The starting design is an antibody Fv set against a J domain-containing protein from Candidatus Altarchaeota, possibly a single domain of it. All structures are computed, and each effect comes from comparing predicted interfaces, not from measurement.

Target: MESDNFEQIDKARKSLNLGETATLKEIKEAYRELVKRYHPDRYKGRKKKEFEERMKEINKAYKLIMEYCENYRYSFTKKGVEDFYSKYMKGFQEDWMWGPGKENKEIKKDDYRGI

Starting design: VH: EVQLVESGGGLIQPGGSLRLSCVVSGFKVSDYAMSWIRQAPGKGLEWVSVIDGADFIDYADSVKGRFTISRDSSQNTLYLQMNSLRAEDTAVYYCARYHKGLDAWGQGTLVTVSS VL: DIQMTQSPSPLSASVGDRVTITCQASQDIEDDLNWYQQKPGKAPKLLIHDATTLQAGVPSRFSGSGSGTDFTFTISSLQPEDIATYYCQQSYDVSLTFGGGTKVEIK

The two are predicted to dock like this:
Amino acid sequence: MESDNFEQIDKARKSLNLGETATLKEIKEAYRELVKRYHPDRYKGRKKKEFEERMKEINKAYKLIMEYCENYRYSFTKKGVEDFYSKYMKGFQEDWMWGPGKENKEIKKDDYRGI
Amino acid sequence: EVQLVESGGGLIQPGGSLRLSCVVSGFKVSDYAMSWIRQAPGKGLEWVSVIDGADFIDYADSVKGRFTISRDSSQNTLYLQMNSLRAEDTAVYYCARYHKGLDAWGQGTLVTVSS
Amino acid sequence: DIQMTQSPSPLSASVGDRVTITCQASQDIEDDLNWYQQKPGKAPKLLIHDATTLQAGVPSRFSGSGSGTDFTFTISSLQPEDIATYYCQQSYDVSLTFGGGTKVEIK
């Protein structure tokens, strides 16, 4: 029962090939990609069995990450909303104005509330 | 800025061993699936090996049992240990990150296996 | 192993021509196909992932289409800087098999 929650989350995000920050969209995209690539039906023999076990690991990691995200409390206070949009506008300016959709770029000095 | 720099290539006799290094910056080597790709002189690209964020490892049949991929998160470095080298292993060896394709490559290091 | 067959190779065309390269997979790989450009003496560069999605910064004259077993890479108007070898690569499974490459030359 007693386990380092950070170590569990850190292992889970690595299992999904995620960096130290990710949006919910990026988490879902990473999961979809792994489920496709490691799907046991794409393989035969020993590799099929091996990837059945890998798929269990992927699903466990996704469940843990999604539980973390789903239980995160977002602030709807003026300060909380303004703090988020200050970082959001800065991140878009670094990528380009008003246009998400560039490659996945980590915002290194963020103090996001876990989005 | 994402950057990958390979080193450790050189001239070696058949049966010899060589260790390639790939130092990465701009991302953590442990957060993404990382691959080695090689290209024999005048030939096409050949995938060699992968290690993903959960330390799942796979190899091309042509190198299985002779090559070992690994990484050192503290030095942010990917490795390829190459044993029992053969003339057909002569190639430029690239390290690459997988993130919706092999989206970042080093410039490669030349390995020449010749008597 | 999933085999990837590219054609034509080589390919000669004039500046301004529409260039088409095809890639055929030995089995259904859905849309799990990527395209790379490699200029002489340089590392490959990812242009297109998942059959149709352009990487950021890649000129819009490059495009990809197809799914299943048959894929097409198109340069709508060939430029001198597009002289390179182009590779398809499946990402359907972990073994990331490349096609044999298509060298594009100017006539």
């Amino acid at each position: 029962m007693e386990s380092d929650n950070f170590e569990q989350i850190d292992k889970a995000r690595k299992s999904l090939n995620l960096g130290e920050t990710a949006t919910l969209k990026e988490i879902k995209e990473a999961y979809r990609e792994l489920v496709k690539r490691y799907h046991p039906d794409r393989y035969k023999g020993r590799k099929k069995k091996e990837f059945e076990e890998r798929m269990k690991e992927i699903n466990k990691a996704y469940k843990l990450i999604m539980e973390y995200c789903e239980n995160y409390r977002y602030s709807f206070t003026k300060k909380g909303v303004e703090d988020f949009y200050s970082k959001y506008m800065k991140g878009f300016q670094e990528d380009w104005m008003w246009g998400p959709g560039k490659e996945n770029k980590e915002i290194k000095k963020d103090d996001y509330r876990g989005i | 800025e994402v950057q990958l720099v390979e080193s450790g290539g050189g001239l070696i006799q058949p049966g010899g061993s060589l260790r390639l290094s790939c130092v990465v910056s701009g991302f953590k080597v442990s957060d993404y699936a990382m691959s080695w790709i090689r290209q024999a002189p005048g030939k096409g690209l050949e995938w060699v090996s992968v290690i993903d964020g959960a330390d799942f490892i796979d190899y091309a049949d042509s190198v299985k049992g002779r090559f070992t991929i690994s990484r050192d998160s503290s030095q942010n470095t990917l490795y390829l240990q190459m044993n029992s080298l053969r003339a057909e292993d002569t190639a430029v060896y690239y390290c690459a990150r997988y993130h919706k394709g092999l989206d970042a490559w080093g410039q490669g290091t030349l390995v020449t296996v010749s008597s | 192993d999933i085999q990837m067959t590219q054609s034509p190779s080589p390919l000669s065309a004039s500046v301004g021509d529409r260039v088409t390269i095809t890639c055929q997979a030995s089995q259904d790989i859905e849309d799990d196909l990527n395209w790379y450009q490699q200029k002489p003496g340089k590392a490959p560069k990812l242009l297109i992932h998942d059959a149709t999605t352009l990487q950021a910064g890649v000129p819009s004259r490059f495009s990809g289409s197809g799914s299943g077993t048959d894929f097409t890479f198109t340069i709508s108007s060939l430029q001198p800087e597009d002289i390179a070898t182009y590779y398809c690569q499946q990402s359907y499974d972990v073994s990331l098999t490349f096609g044999g490459g298509t060298k594009v030359e100017i006539k």

Numbering runs sequentially along each chain. Heavy K28, D31, D52, D58 and K100 form salt bridges with target E20, R13, R54, K47 and E29, respectively. The acidic light E30, D31 and D32 face target K36 and R42, while light V94 rests against target Y38 and F51. This design is the first running best.

## Mutant 1

What does heavy D52Y + light V94I do in CDR-H2 and CDR-L3?

Prediction: The modelled interaction gets weaker, with no reliable pose. Tyrosine cannot keep heavy D52's salt bridge to target R54, a plausible cost, though the larger isoleucine beside target Y38 and F51 may contribute.

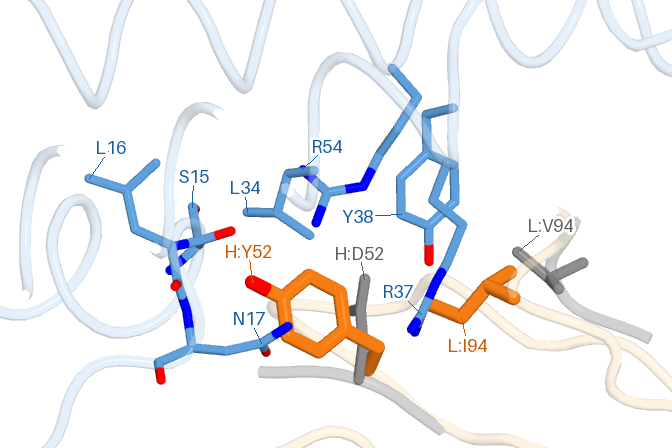
Heavy D52Y + light V94I on the earlier pose near target Y38 and R54, with old side chains gray, new ones orange and target residues blue. Each close-up shows one of several predicted models, with close polar atoms joined by dashes; the description keeps to bonds found in a majority of the models.

## Mutant 2

How does heavy G53R + heavy F56W fare in CDR-H2?

Prediction: The modelled interaction weakens, and the pose is uncertain. Heavy G53 had a backbone hydrogen bond to target N17, and heavy F56 grazed target E50 and R54. Either larger replacement may crowd the loop.

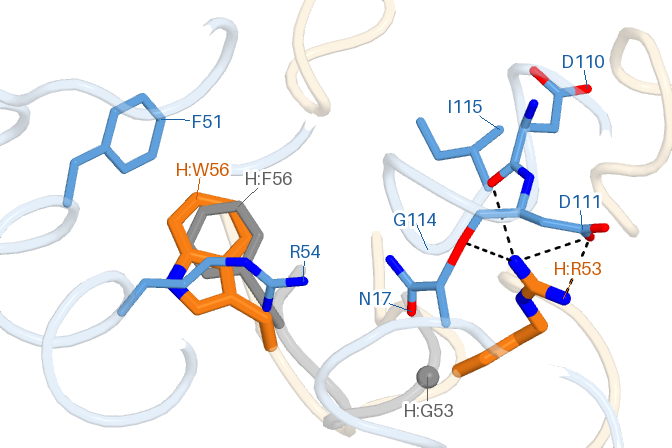
Heavy G53R + heavy F56W near target N17, F51 and R54.

## Mutant 3

What follows from heavy K100F + light V94Y in the CDR3 loops?

Prediction: The modelled interaction gets stronger. Heavy F100 trades a salt bridge with target E29 for packing on E26 and E29. In a shifted pose, light Y94 keeps valine's packing on target Y38 and F51 and extends it to R37, Y43 and K47. Broad rings probably suit these surfaces, though neither change is isolated. Both join the running best.

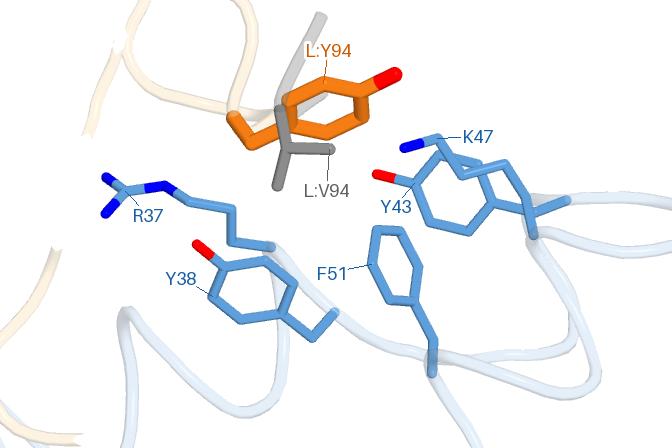
Light V94Y among target R37, Y38, Y43, K47 and F51.

## Mutant 4

What about heavy F56L + heavy F100Y in CDR-H2 and CDR-H3?

Prediction: The modelled interaction is much weaker and has no dependable pose. Leucine removes a ring that now lies on target Y38, F51 and R54, while tyrosine adds a hydroxyl near target E26 and E29. Either could disturb the packing.

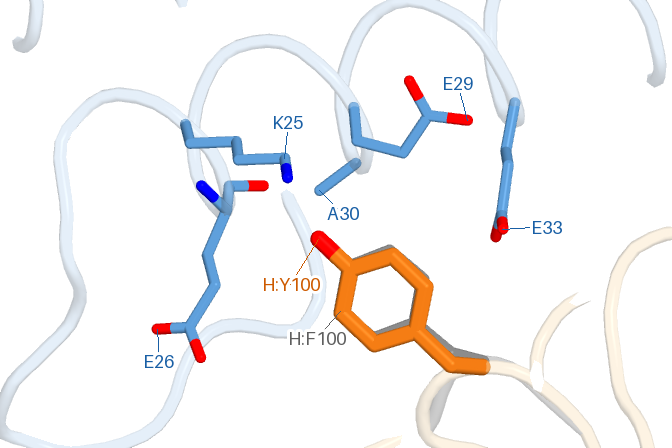
Heavy F100Y on the earlier pose beside target E26 and E29.

## Mutant 5

How does light D93S in CDR-L3 compare?

Prediction: The modelled interaction is essentially unchanged. Aspartate only brushed target R37, R42 and Y43, and serine still brushes R37 and Y43, suggesting that the charge contributes little in this pose. The running best keeps light D93.

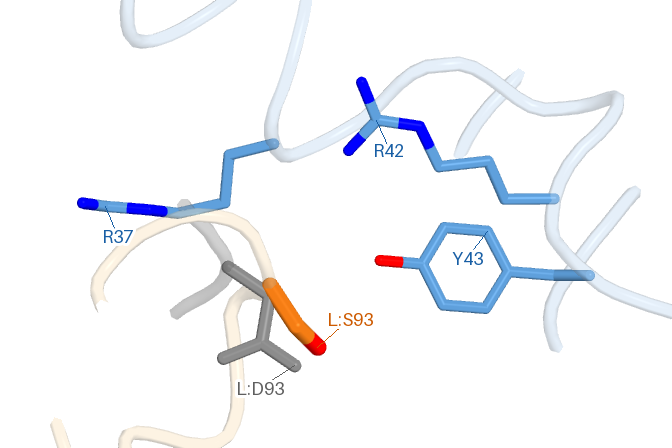
Light D93S near target R37, R42 and Y43.

## Mutant 6

What does heavy Y32D + light Y94M do in CDR-H1 and CDR-L3?

Prediction: A much weaker modelled interaction results, without a trustworthy pose. Heavy Y32 lay against target G19, and light Y94 against the patch around target Y38 and F51. Neither aspartate nor flexible methionine offers a flat ring, which may explain the loss.

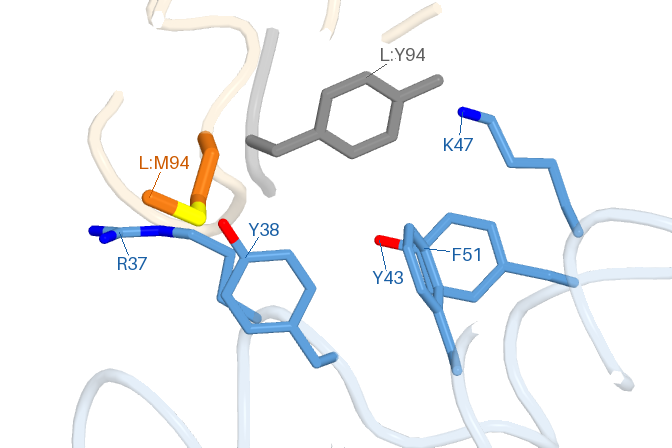
Light Y94M on the earlier pose near target Y38, Y43 and F51.

## Mutant 7

What happens with heavy A33S in CDR-H1?

Prediction: The modelled interaction weakens sharply, leaving the pose unresolved. Alanine made only glancing contact with target N17, so the contacts do not explain why an added hydroxyl costs so much.

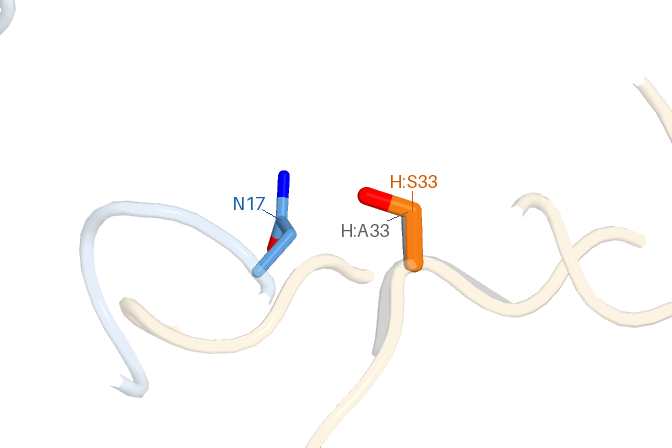
Heavy A33S on the earlier pose beside target N17.

## Mutant 8

How does heavy D31Q + light A56Y fare in CDR-H1 and CDR-L2?

Prediction: The modelled interaction becomes far weaker, and no firm pose emerges. Neutral glutamine gives up heavy D31's salt bridge to target R13, perhaps outweighing any relief from repulsion by target E20. Light A56 had no consistent contact, but its change cannot be ruled out.

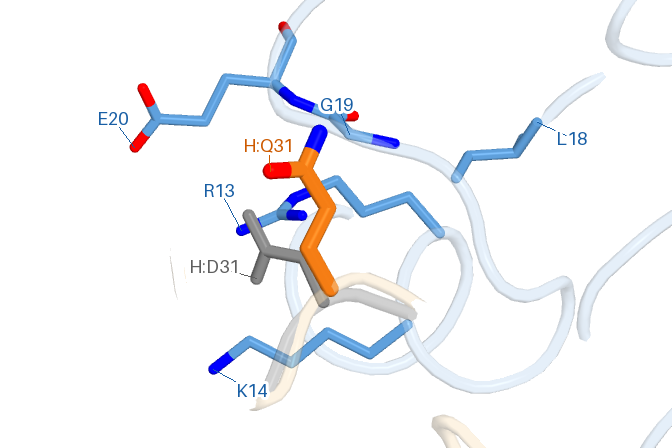
Heavy D31Q on the earlier pose near target R13 and E20.

## Mutant 9

What follows from heavy G53S + heavy F100N in CDR-H2 and CDR-H3?

Prediction: The result is a far weaker modelled interaction with an uncertain pose. Serine may hinder the backbone geometry glycine allows at target N17, and asparagine offers less surface than phenylalanine to target E26 and E29.

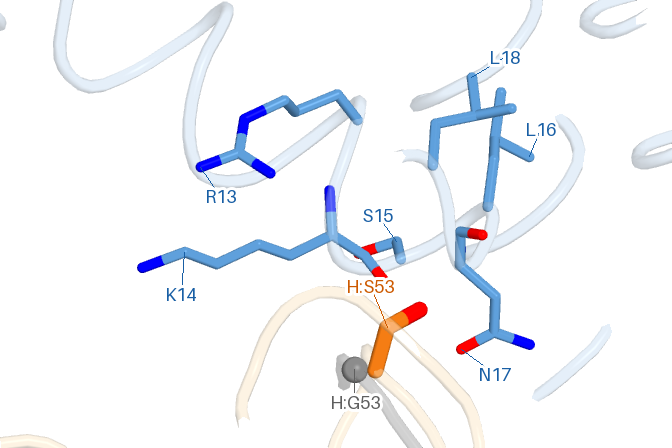
Heavy G53S on the earlier pose near target L16, N17 and L18.

## Mutant 10

What does light S95A do in CDR-L3?

Prediction: The modelled interaction strengthens. Neither side chain touches the target steadily, so the effect is presumably indirect, perhaps through loop shape. As the pose shifts, light D93 gains a hydrogen bond to target Y43, and light D31 moves its salt bridge from target R32 to K36. The running best takes light A95.

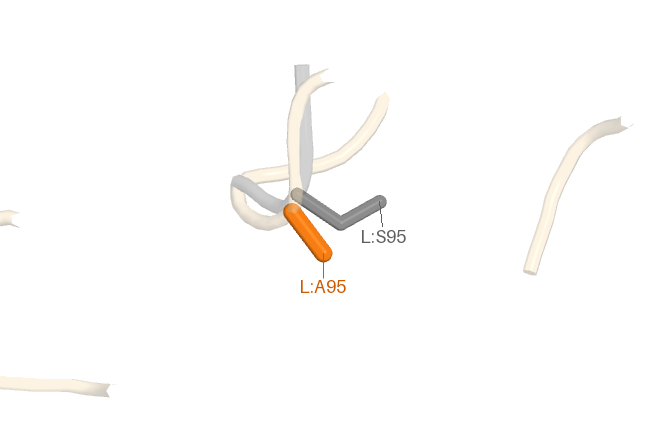
Light S95A with the old binder laid onto the new pose and no target residue close enough to draw.

## Mutant 11

What about heavy Y32F + light D32L in the CDR1 loops?

Prediction: A stronger modelled interaction results. The pose shifts, and heavy F32 packs against target L18 as well as G19. Light L32 gives up a salt bridge to target K36 but packs on E33 and K36, while light E30 and D31 supply the charge pairing. Less polar side chains plausibly suit both spots, though the credit cannot be divided. Both changes enter the running best.

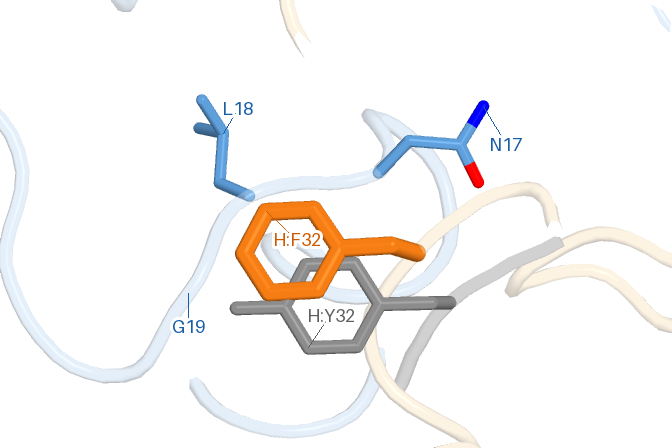
Heavy Y32F beside target N17, L18 and G19.

## Mutant 12

How does heavy D58Y + light Y94H fare in CDR-H2 and CDR-L3?

Prediction: The modelled interaction gets weaker. Heavy Y58 reaches target Y38 and F51 but forfeits the salt bridge to K47. The smaller light H94 keeps only target F51, losing R37, Y38 and Y43. The new packing apparently fails to repay these losses.

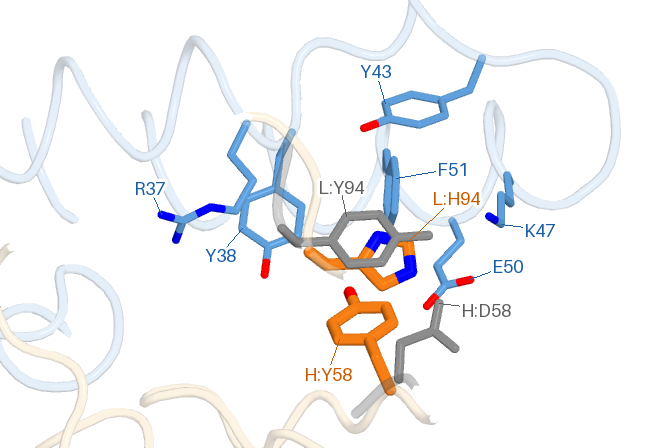
Light Y94H + heavy D58Y near target Y38, Y43, K47 and F51.

## Mutant 13

What does heavy D52S + heavy Y98I do in CDR-H2 and CDR-H3?

Prediction: The modelled interaction weakens greatly. Serine loses the salt bridge to target R54 and merely skims Y38. Heavy Y98 lightly touched target E33 and R37, whereas I98 makes a backbone hydrogen bond to N17. In the shifted pose, heavy G53 loses its bond to target N17. As in mutant 1, the missing aspartate is a suspect.

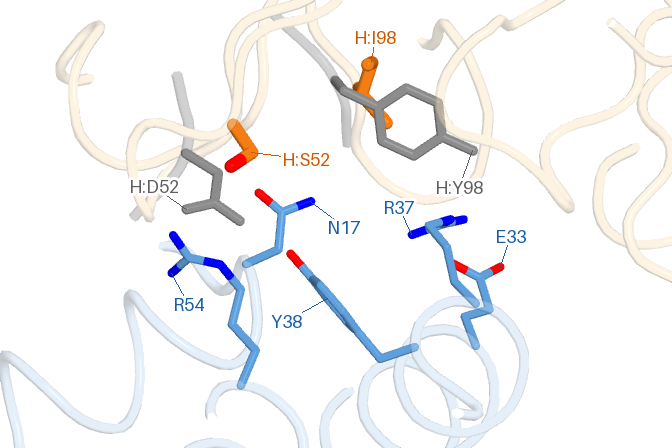
Heavy D52S + heavy Y98I near target N17, R37, Y38 and R54.

## Mutant 14

What happens with heavy F32S + heavy A54M in CDR-H1 and CDR-H2?

Prediction: The modelled interaction comes out weaker. Methionine turns alanine's faint contacts into packing on target S15, R54 and E57, but serine abandons target L18 and G19 and only grazes N17. Losing the ring may be the greater effect.

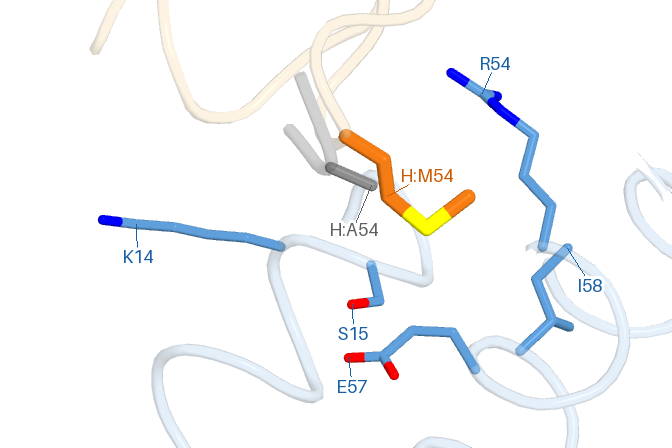
Heavy A54M near target S15, R54 and E57.

## Mutant 15

How does light S91W in CDR-L3 compare?

Prediction: The modelled interaction is far weaker. Tryptophan keeps the backbone hydrogen bond to target R37 and adds packing there, while heavy F56 loses contact with target E50. These contacts do not account for so large a drop, though the bulky ring may strain the loop.

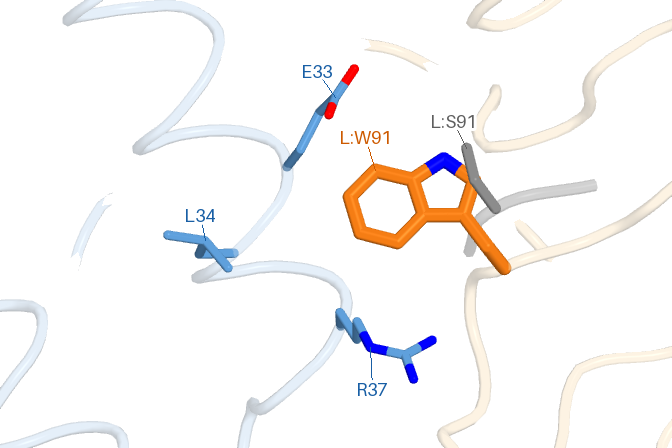
Light S91W near target E33, L34 and R37.

## Mutant 16

What follows from heavy A33S + light Y92P in CDR-H1 and CDR-L3?

Prediction: The modelled interaction weakens markedly. Heavy S33 gains a backbone hydrogen bond to target N17. Proline loses tyrosine's packing and backbone bond at target R42, bonding to Y43 instead. Since heavy A33S was costly alone on an earlier design, proline cannot take all the blame.

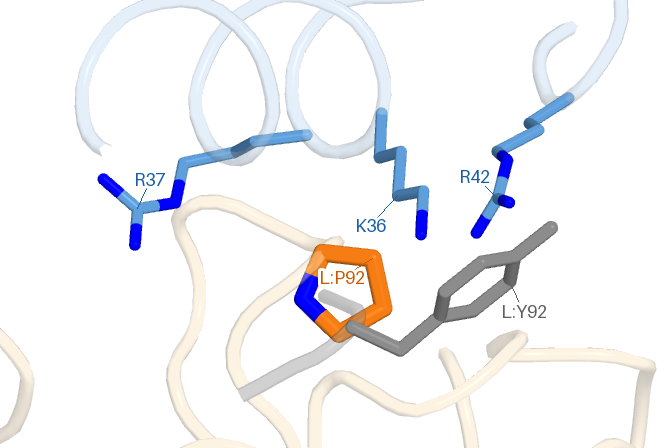
Light Y92P near target K36, R37 and R42.

## Mutant 17

What does heavy F56D do in CDR-H2?

Prediction: The modelled interaction gets much weaker. Aspartate forms a salt bridge with target R54 in a shifted pose, but the ring's packing on target Y38, E50 and F51 disappears. That coverage seems to matter more than another charge pair.

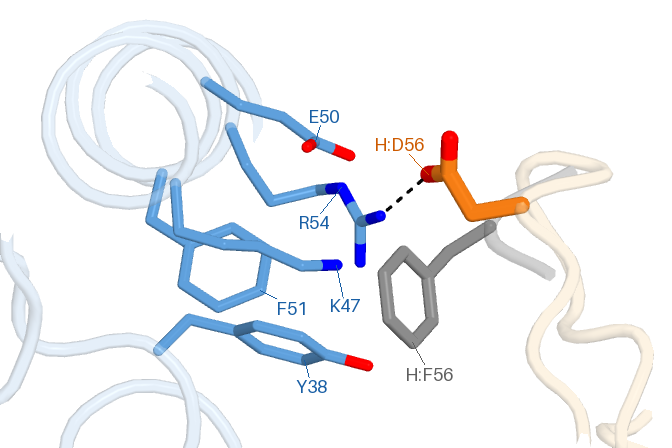
Heavy F56D near target Y38, E50, F51 and R54.

## What the target wants

The overall best is mutant 11, which carries heavy Y32F + K100F and light D32L + V94Y + S95A. Its modelled interaction is far stronger than the starting design's, and its predicted interface is moderately confident.

Final design: VH: EVQLVESGGGLIQPGGSLRLSCVVSGFKVSDFAMSWIRQAPGKGLEWVSVIDGADFIDYADSVKGRFTISRDSSQNTLYLQMNSLRAEDTAVYYCARYHFGLDAWGQGTLVTVSS VL: DIQMTQSPSPLSASVGDRVTITCQASQDIEDLLNWYQQKPGKAPKLLIHDATTLQAGVPSRFSGSGSGTDFTFTISSLQPEDIATYYCQQSYDYALTFGGGTKVEIK

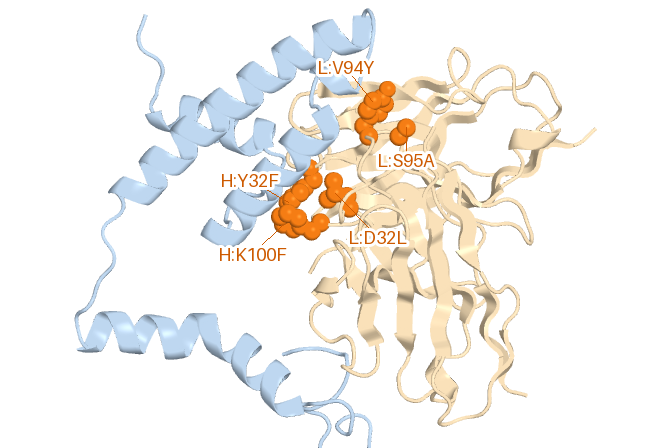
The final complex, with the target pale blue, the binder pale orange and side chains that differ from the start as orange spheres.

The predictions favor aromatic rings at heavy F56 and light Y94, covering the target's Y38 and F51 patch. They also favor heavy F32 on the target's L18 and G19 loop, heavy F100 along the target helix from E26 to E33, and nonpolar light L32 against target E33 and K36. Most of these preferences rest on paired changes, so individual contributions remain uncertain.

Around this packing, the predictions favor keeping acidic heavy D31, D52 and D58 opposite target R13, R54 and K47. The best design also pairs light E30 and D31 with target K36 and rests light Y92 on target R42. Small residues appear to suit heavy A33 and G53 and light S91 and A95.

The predictions argue against replacing the packing rings with smaller or polar side chains, neutralizing those heavy-chain aspartates, or placing tryptophan at light 91, even when the change adds a new contact.